Side-chain substitutions in a minibinder against FliS

Our target is the flagellar secretion chaperone FliS from Xanthomonadales.

Target sequence: MYGSSRQCAEQYRKMSISTSITDANPHKLVAMLFDGVCQRIRQAQASMAQGDQARKGKAIGQACAIVSHLNGSLDHQAGGEIANNLSALYDYVMRRLTEANLHNDESALIESLELLSEISGAWNAIPVQQRELTEAAVA

Starting binder sequence: MTPRERRLRELLEKVARGELTWDEIRELKRGIIRAIREEPGLVMEWMAYNIKRAQAELFQSGDPELERRIRQAR

This is the structural model for those sequences.
């Protein structure tokens, strides 16, 4: 996959200067995104309880953006059916977050938080030895 | 097509129509958690394939709070 590699190499060199800022491995990045979406959902719950529609909408929008990027990060060729299942779950979460925003439906936030926090828990339980992404997955 | 593949196709069509029940989505969740527990090295390869590219797009979208949290998680 290095066919258009000249531009990627230049961008990669720029990224290596900044990798000390964002050098988290892929497992940690996914874990942080799960944390981020769960925190946004909790922010949306608090804002909804306070009647603060603007903060609620912002938190839900940010949560949806994070889930969308998690969804876009999946390798469907390598993951097959299970990657399709996770994509379907992410689609469900984004729809429920939208419904929560439109209807002030706290149960939709609770459902989304339960799904994502349980997957995050399983993700965080992966043994350290298995948290390295192999270069074979790129080739 | 295996029964599992037929079930997946049905669930994906329901997602497109917004028709999945809570019980059905919990079934998907359980299968995903099982895969993470039983084949964690494989799941690492497909669950995080493009995550660094997705992170870069988030920074460009201007979500500074997420960006700060990613930097601070070191």
């Amino acid at each position: 996959m290095y066919g258009s590699s000249r531009q990627c190499a230049e961008q990669y060199r720029k990224m290596s200067i900044s990798t000390s800022i964002t050098d988290a491995n892929p497992h940690k990045l996914v874990a942080m995104l799960f944390d981020g979406v769960c925190q946004r959902i909790r922010q949306a719950q608090a804002s909804m309880a306070q009647g603060d529609q603007a903060r609620k909408g912002k938190a839900i929008g940010q949560a949806c953006a994070i889930v969308s990027h998690l969804n876009g990060s999946l390798d469907h060729q390598a993951g097959g059916e299970i990657a399709n299942n996770l994509s379907a779950l992410y689609d469900y979460v984004m729809r429920r977050l939208t419904e929560a925003n439109l209807h002030n439906d706290e149960s939709a936030l609770i459902e989304s938080l339960e799904l994502l926090s349980e997957i995050s828990g399983a993700w965080n339980a992966i043994p350290v030895q298995q948290r390295e992404l192999t270069e074979a997955a790129v080739a | 097509m295996t029964p599992r593949e037929r079930r997946l196709r049905e669930l994906l069509e329901k997602v497109a129509r917004g028709e999945l029940t809570w019980d059905e989505i919990r079934e998907l969740k359980r299968g995903i958690i099982r895969a993470i527990r039983e084949e964690p090295g494989l799941v690492m390869e497909w669950m995080a394939y493009n995550i660094k590219r997705a992170q870069a797009e988030l920074f460009q979208s201007g979500d500074p709070e997420l960006e700060r949290r990613i930097r601070q998680a070191r």

Every structure and outcome here comes from computational prediction, with no binding measured in the laboratory.

We begin with the binder mutant W46H/M47K, which underperforms in silico against the starting design, our template. In the template, W46 lies against target residues including L74, I82 and L86, while M47 meets the target's F34, L86 and W123. The mutant cannot be placed reliably, so its contacts are unknown. Burying a charged lysine among those nonpolar groups is plausibly costly, but we cannot separate the two substitutions. We keep neither.

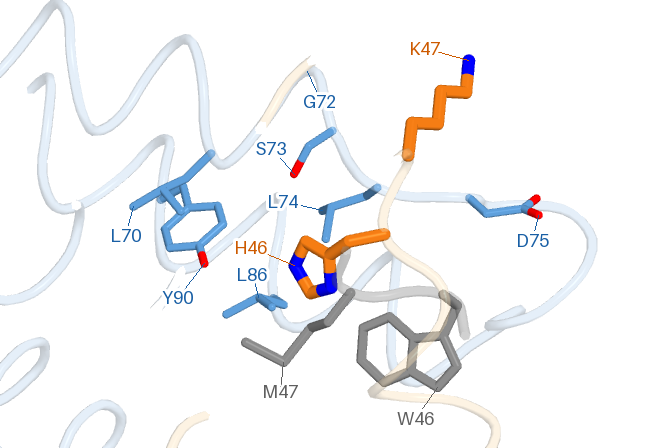
W46H/M47K laid onto the earlier pose, with old side chains in gray, new ones in orange and target residues, including L74, D75 and L86, in blue. The close-ups each come from a single predicted structure, whose polar contacts are dashed; some don't hold up in repeat predictions, and the text doesn't count them.

W46V is predicted to strengthen binding by a large margin. Valine keeps the backbone hydrogen bond to target D75 and the packing on G79, I82 and A83, but gives up L74, A78 and L86. The binder shifts, bringing its I32 against target I82 while its M47 and N50 lose backbone hydrogen bonds to target S73. Perhaps tryptophan is too bulky here, and a compact side chain lets the helices settle better. This mutant becomes the template.

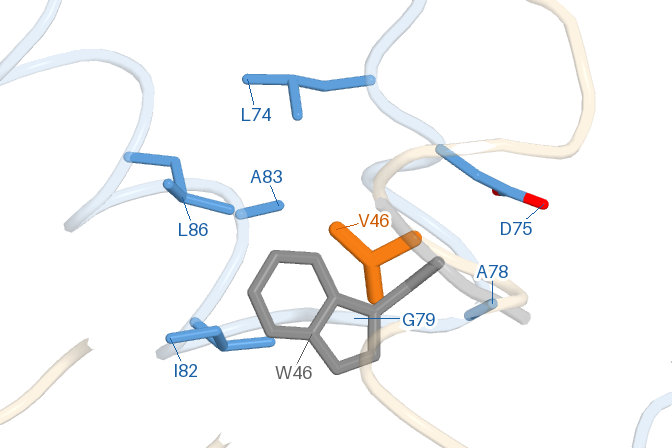
W46V with target residues including D75, G79, I82 and A83.

L42A/L58R is predicted to be tolerated, with no real gain. In this template, L42 only grazes target A78 and G79, and L58 only grazes target H69. The pose shifts in the mutant, where A42 has no lasting partner and R58 just reaches target R40. With so little contact before or after, there may be little at stake. The template stays.

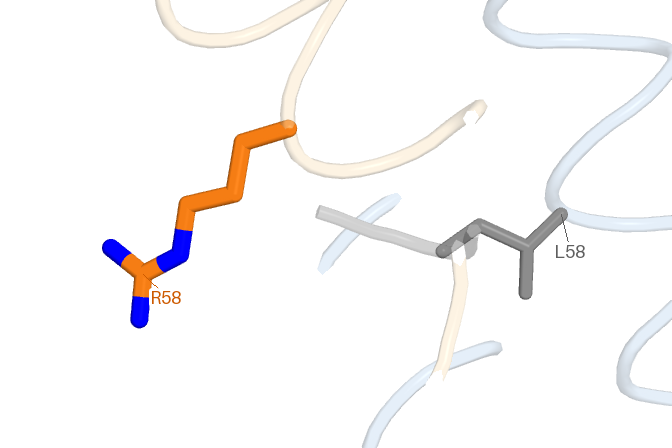
L58R, with the old binder laid onto the new pose and no target residue near enough to draw.

The pair L12V/Q55A outperforms the template in silico. On the first helix, position 12 moves from target N84 to N85 and A88, while on the third, alanine touches target I21 as glutamine does. The binder repositions, and its R9 gains a salt bridge to target E81. Smaller side chains may permit a better fit, although we cannot credit either one alone. Both are carried forward.

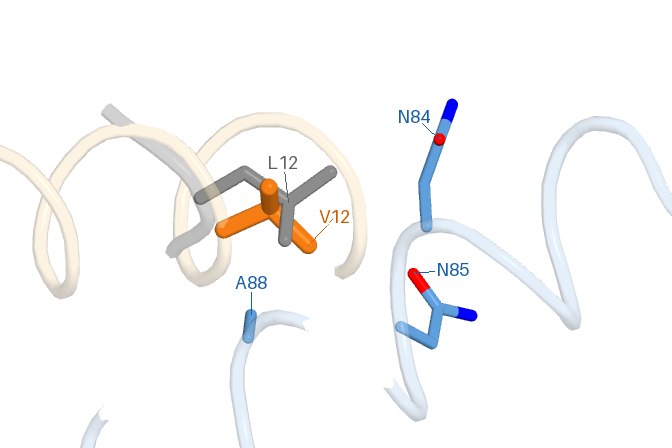
L12V beside target N84, N85 and A88.

With I33V/K52M, predicted binding is essentially unchanged. On the second helix, the shorter V33 keeps target A122 but loses E118 and I119. Methionine at 52 trades target I21, L29 and a hydrogen bond to the T22 backbone for A24 and P26. New packing elsewhere, such as binder V43 on target W123, may offset the losses. Neither substitution is adopted.

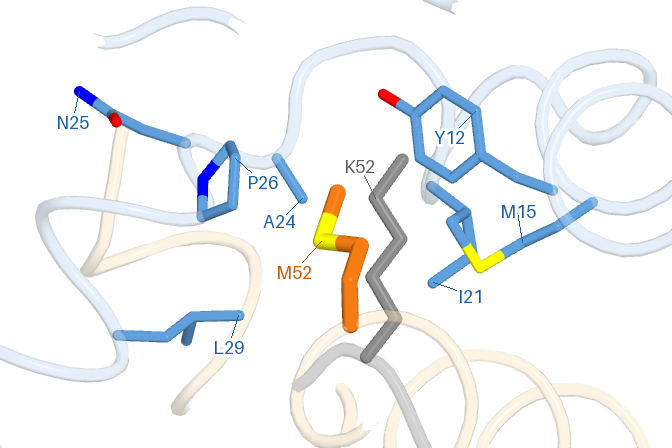
K52M among target residues including I21, A24, P26 and L29.

V46I/R69L is predicted to be harmless. Isoleucine reproduces valine's contacts with target D75, G79, I82 and A83, consistent with a site that suits a modest, branched side chain. On the fourth helix, leucine at 69 retains target M32 but loses arginine's salt bridge to D35 and hydrogen bond to Q39, which hints that those polar links add little. We stay with the template.

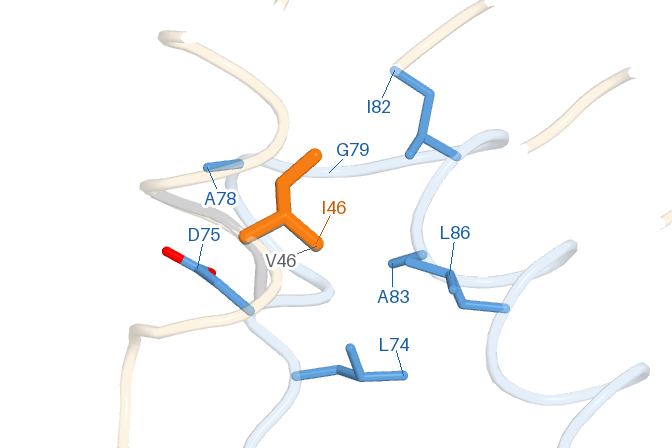
V46I with target residues including D75, G79, I82 and A83.

K52Q performs on a par with the template in silico. Glutamine still rests on target I21 and L29, though the hydrogen bond to the T22 backbone disappears, and binder M44 picks up target L133. Neither the lysine's charge nor that bond seems essential. The template keeps K52.

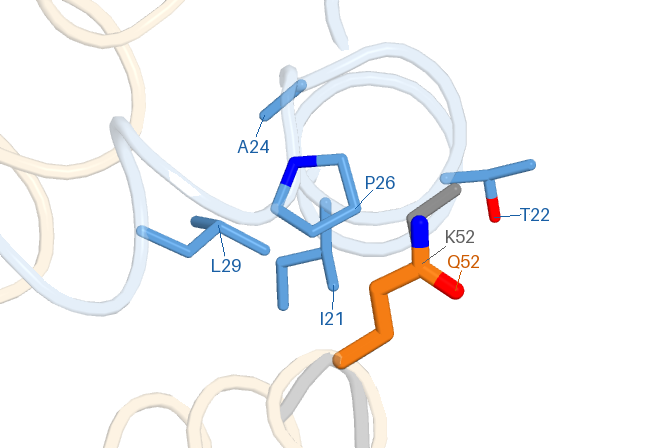
K52Q near target I21, T22, A24, P26 and L29.

For A56E/E65Q, the predicted effect is neutral. Glutamate at 56 makes fuller contact with target I21 than alanine does. Glutamine at 65 stays against target R40 and adds hydrogen bonds to R40 and Q43. Such bonds may merely replace bonds to water, so added contacts need not help. We leave both out.

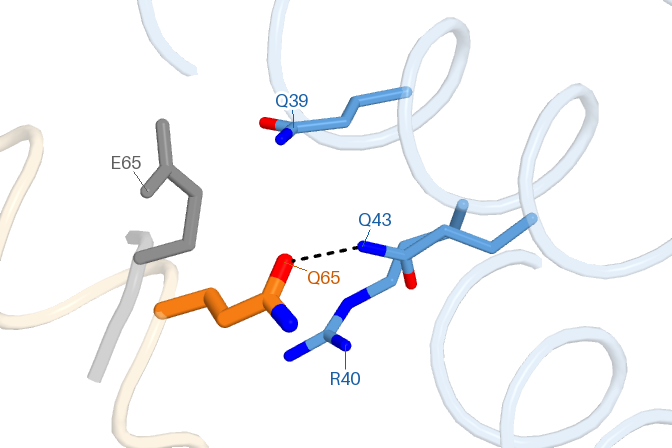
E65Q with target Q39, R40 and Q43.

D63S, in the loop before the fourth helix, is predicted to be tolerated. Aspartate forms a salt bridge with target R40, whereas serine finds no stable partner. The bridge from binder R69 to target D35 goes too, suggesting that these charge pairs bear little of the load. The template is unchanged.

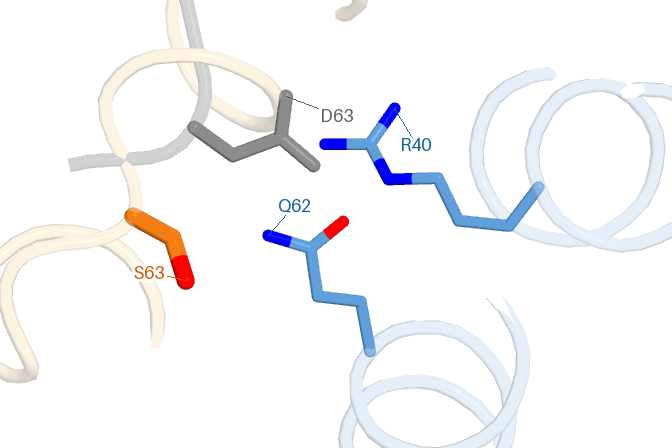
D63S with target R40 and Q62.

E67Y makes no appreciable difference in silico. Tyrosine preserves the fourth helix's contact with target I17 but cannot form glutamate's salt bridge to R13, and binder R69 again loses its bridge to target D35. The aromatic ring apparently brings no net benefit, and we do not keep it.

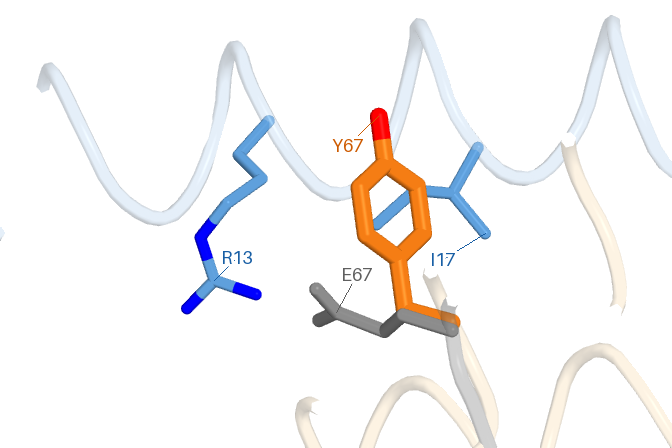
E67Y beside target R13 and I17.

The mutant L42K is predicted to be harmless. Where leucine only skims target A78, lysine lies against I82, presumably using the hydrocarbon part of its chain. Binder E45 meanwhile loses target A78. These small changes may cancel, and L42 remains.

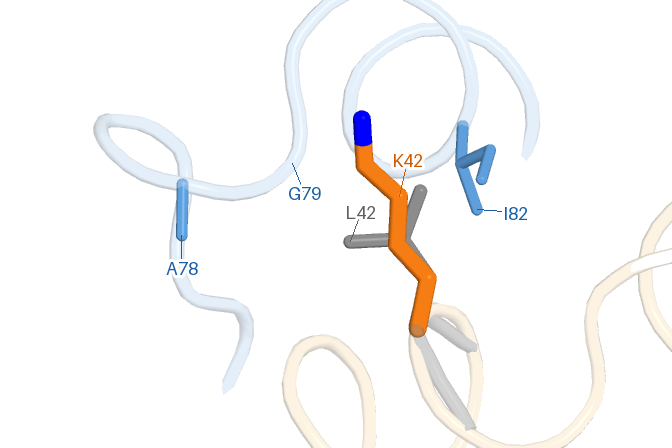
L42K near target A78, G79 and I82.

K29R leaves predicted binding about where it is. From the second helix, both side chains lie across target L89, L115, E118 and I119, and the salt bridge simply moves from E118 to E114. A long chain with a positive tip seems to suit this nonpolar patch with its acidic rim in either form. We retain lysine.

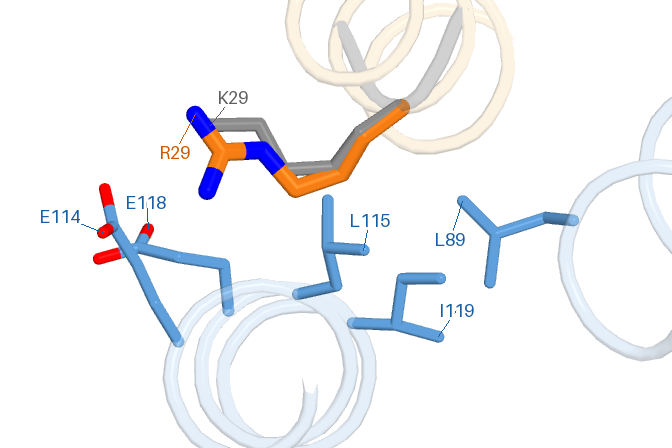
K29R with target L89, E114, L115, E118 and I119.

E67A is predicted to be tolerated. Alanine gives up both the salt bridge to target R13 and the packing on I17, and nothing replaces them. Taken with the tyrosine mutant, this suggests that position 67 contributes little. The template stands.

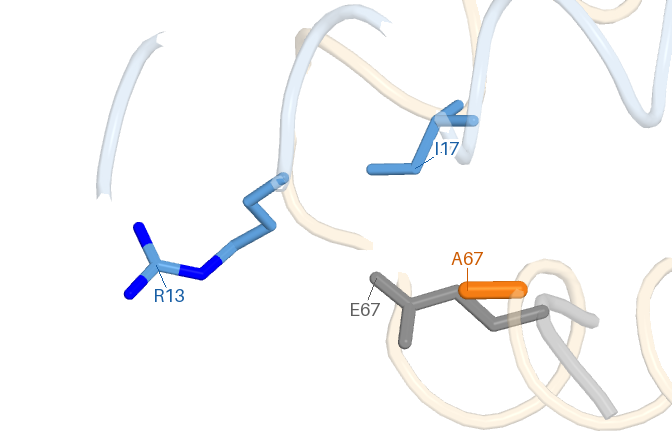
E67A beside target R13 and I17.

In silico, W22P comes out level with the template. Tryptophan covers target E111, E114 and L115, while proline only brushes E111, and binder I25 gains target L89. Position 22 sits at the start of the second helix, where proline is generally easy to accommodate, and the large ring appears dispensable. This mutant does not replace the template.

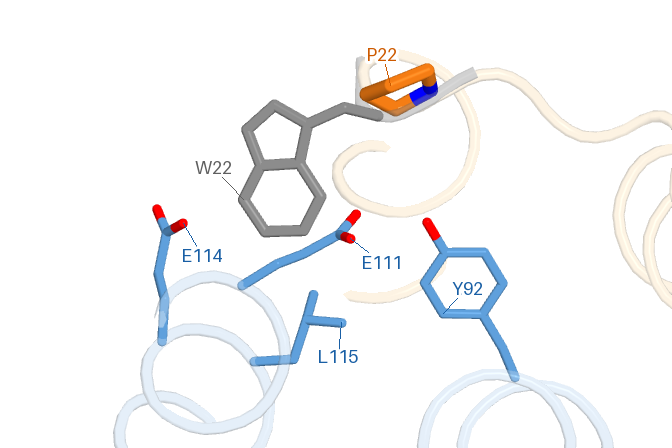
W22P with target Y92, E111, E114 and L115.

E5L/E67L is predicted to be neither helpful nor harmful. Leucine at 5 removes a negative charge from near target E81 but scarcely contacts it. Leucine at 67 loses target R13 and I17, as alanine does. Since that loss is neutral in the alanine mutant, relieving the repulsion probably matters little as well. We keep neither.

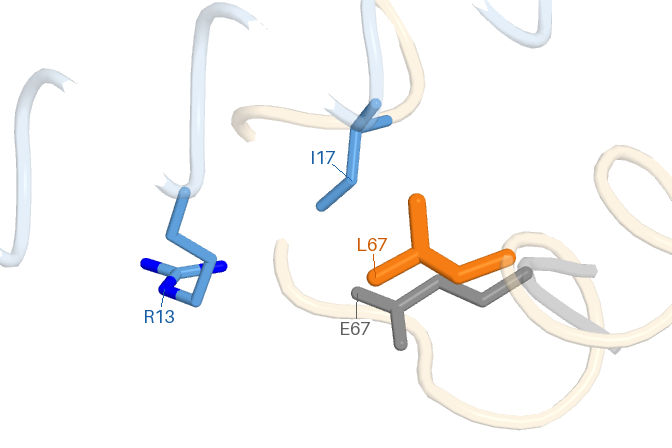
E67L beside target R13 and I17.

Y49R, on the third helix, is predicted to be advantageous. Tyrosine lies on target S73, L74 and D75, whereas arginine reaches the loop near the target's C terminus and hydrogen bonds to T134, including its backbone. Binder M44 and E45 gain target L133, binder V43 gains target W123, and binder E45 no longer sits near the like charge of target D75. Arginine's reach and hydrogen bond donors plausibly help secure that loop. R49 joins the template.

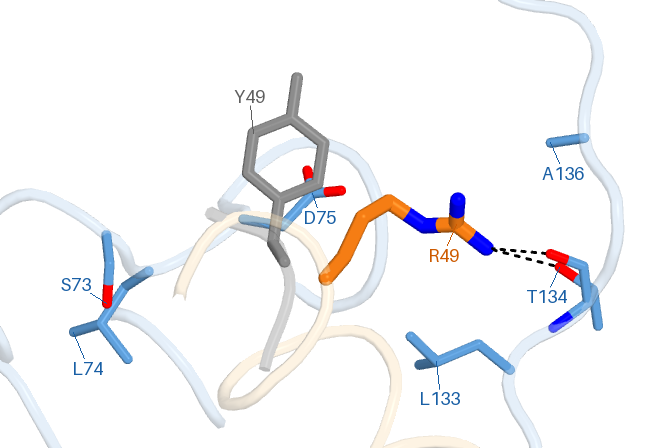
Y49R with target S73, L74, D75, L133, T134 and A136.

W22P/I25A outperforms that template in silico. Proline keeps only target E111, while alanine preserves isoleucine's contacts with target Y92 and L115. Nearby, binder L20 gains target Y92 and binder K29 loses target L89. Because W22P alone is neutral on the previous template, the gain may come from I25A or from the combination, with less bulk perhaps letting this end of the helix sit more comfortably. Both substitutions are kept.

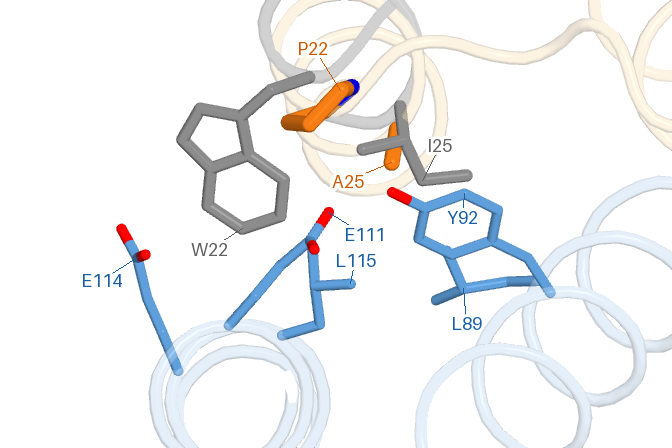
W22P/I25A with target L89, Y92, E111, E114 and L115.

The best design overall is therefore L12V/W22P/I25A/W46V/Y49R/Q55A. It far outperforms the starting design in silico, and its interface is modelled with confidence.

Final binder sequence: MTPRERRLRELVEKVARGELTPDEARELKRGIIRAIREEPGLVMEVMARNIKRAAAELFQSGDPELERRIRQAR

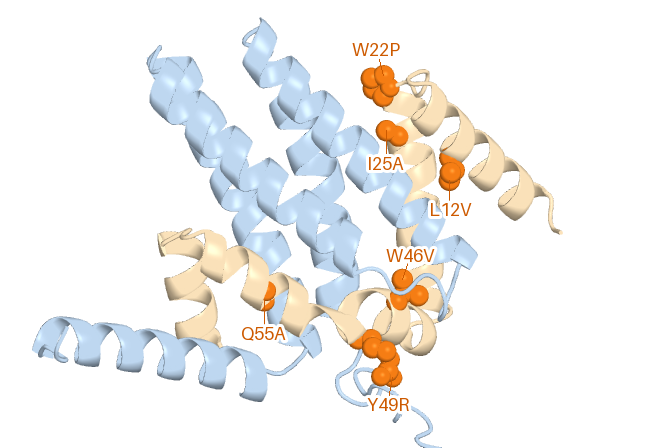
The whole final complex, with the target in pale blue, the binder in pale orange and side chains that differ from the start as orange spheres.

So what does FliS want from a binder? The predictions favor a nonpolar core on the second and third helices. Binder L28, I32, I33 and I36 cover a target surface including L86, L89, I119 and A122, while binder M44, M47 and I51 meet one including L29, V30, F34 and W123. Most of these positions are never varied, so their importance is inferred from their contacts.

Around that core, the predictions favor compact side chains. The clearest case is position 46, where valine does far better than tryptophan against target G79, I82 and A83, and isoleucine appears acceptable. Valine at 12 with alanine at 55, and proline at 22 with alanine at 25, are favored as pairs. The best-supported polar choice is arginine at 49, reaching target T134, while position 29 accepts lysine or arginine beside target E114 and E118.

The predictions argue against tryptophan at 46, and against combining histidine there with lysine at 47, where the target offers nonpolar partners. They also give little reason to fine-tune the polar contacts at binder positions 63, 65, 67 and 69, where salt bridges and hydrogen bonds come and go with little change in predicted binding.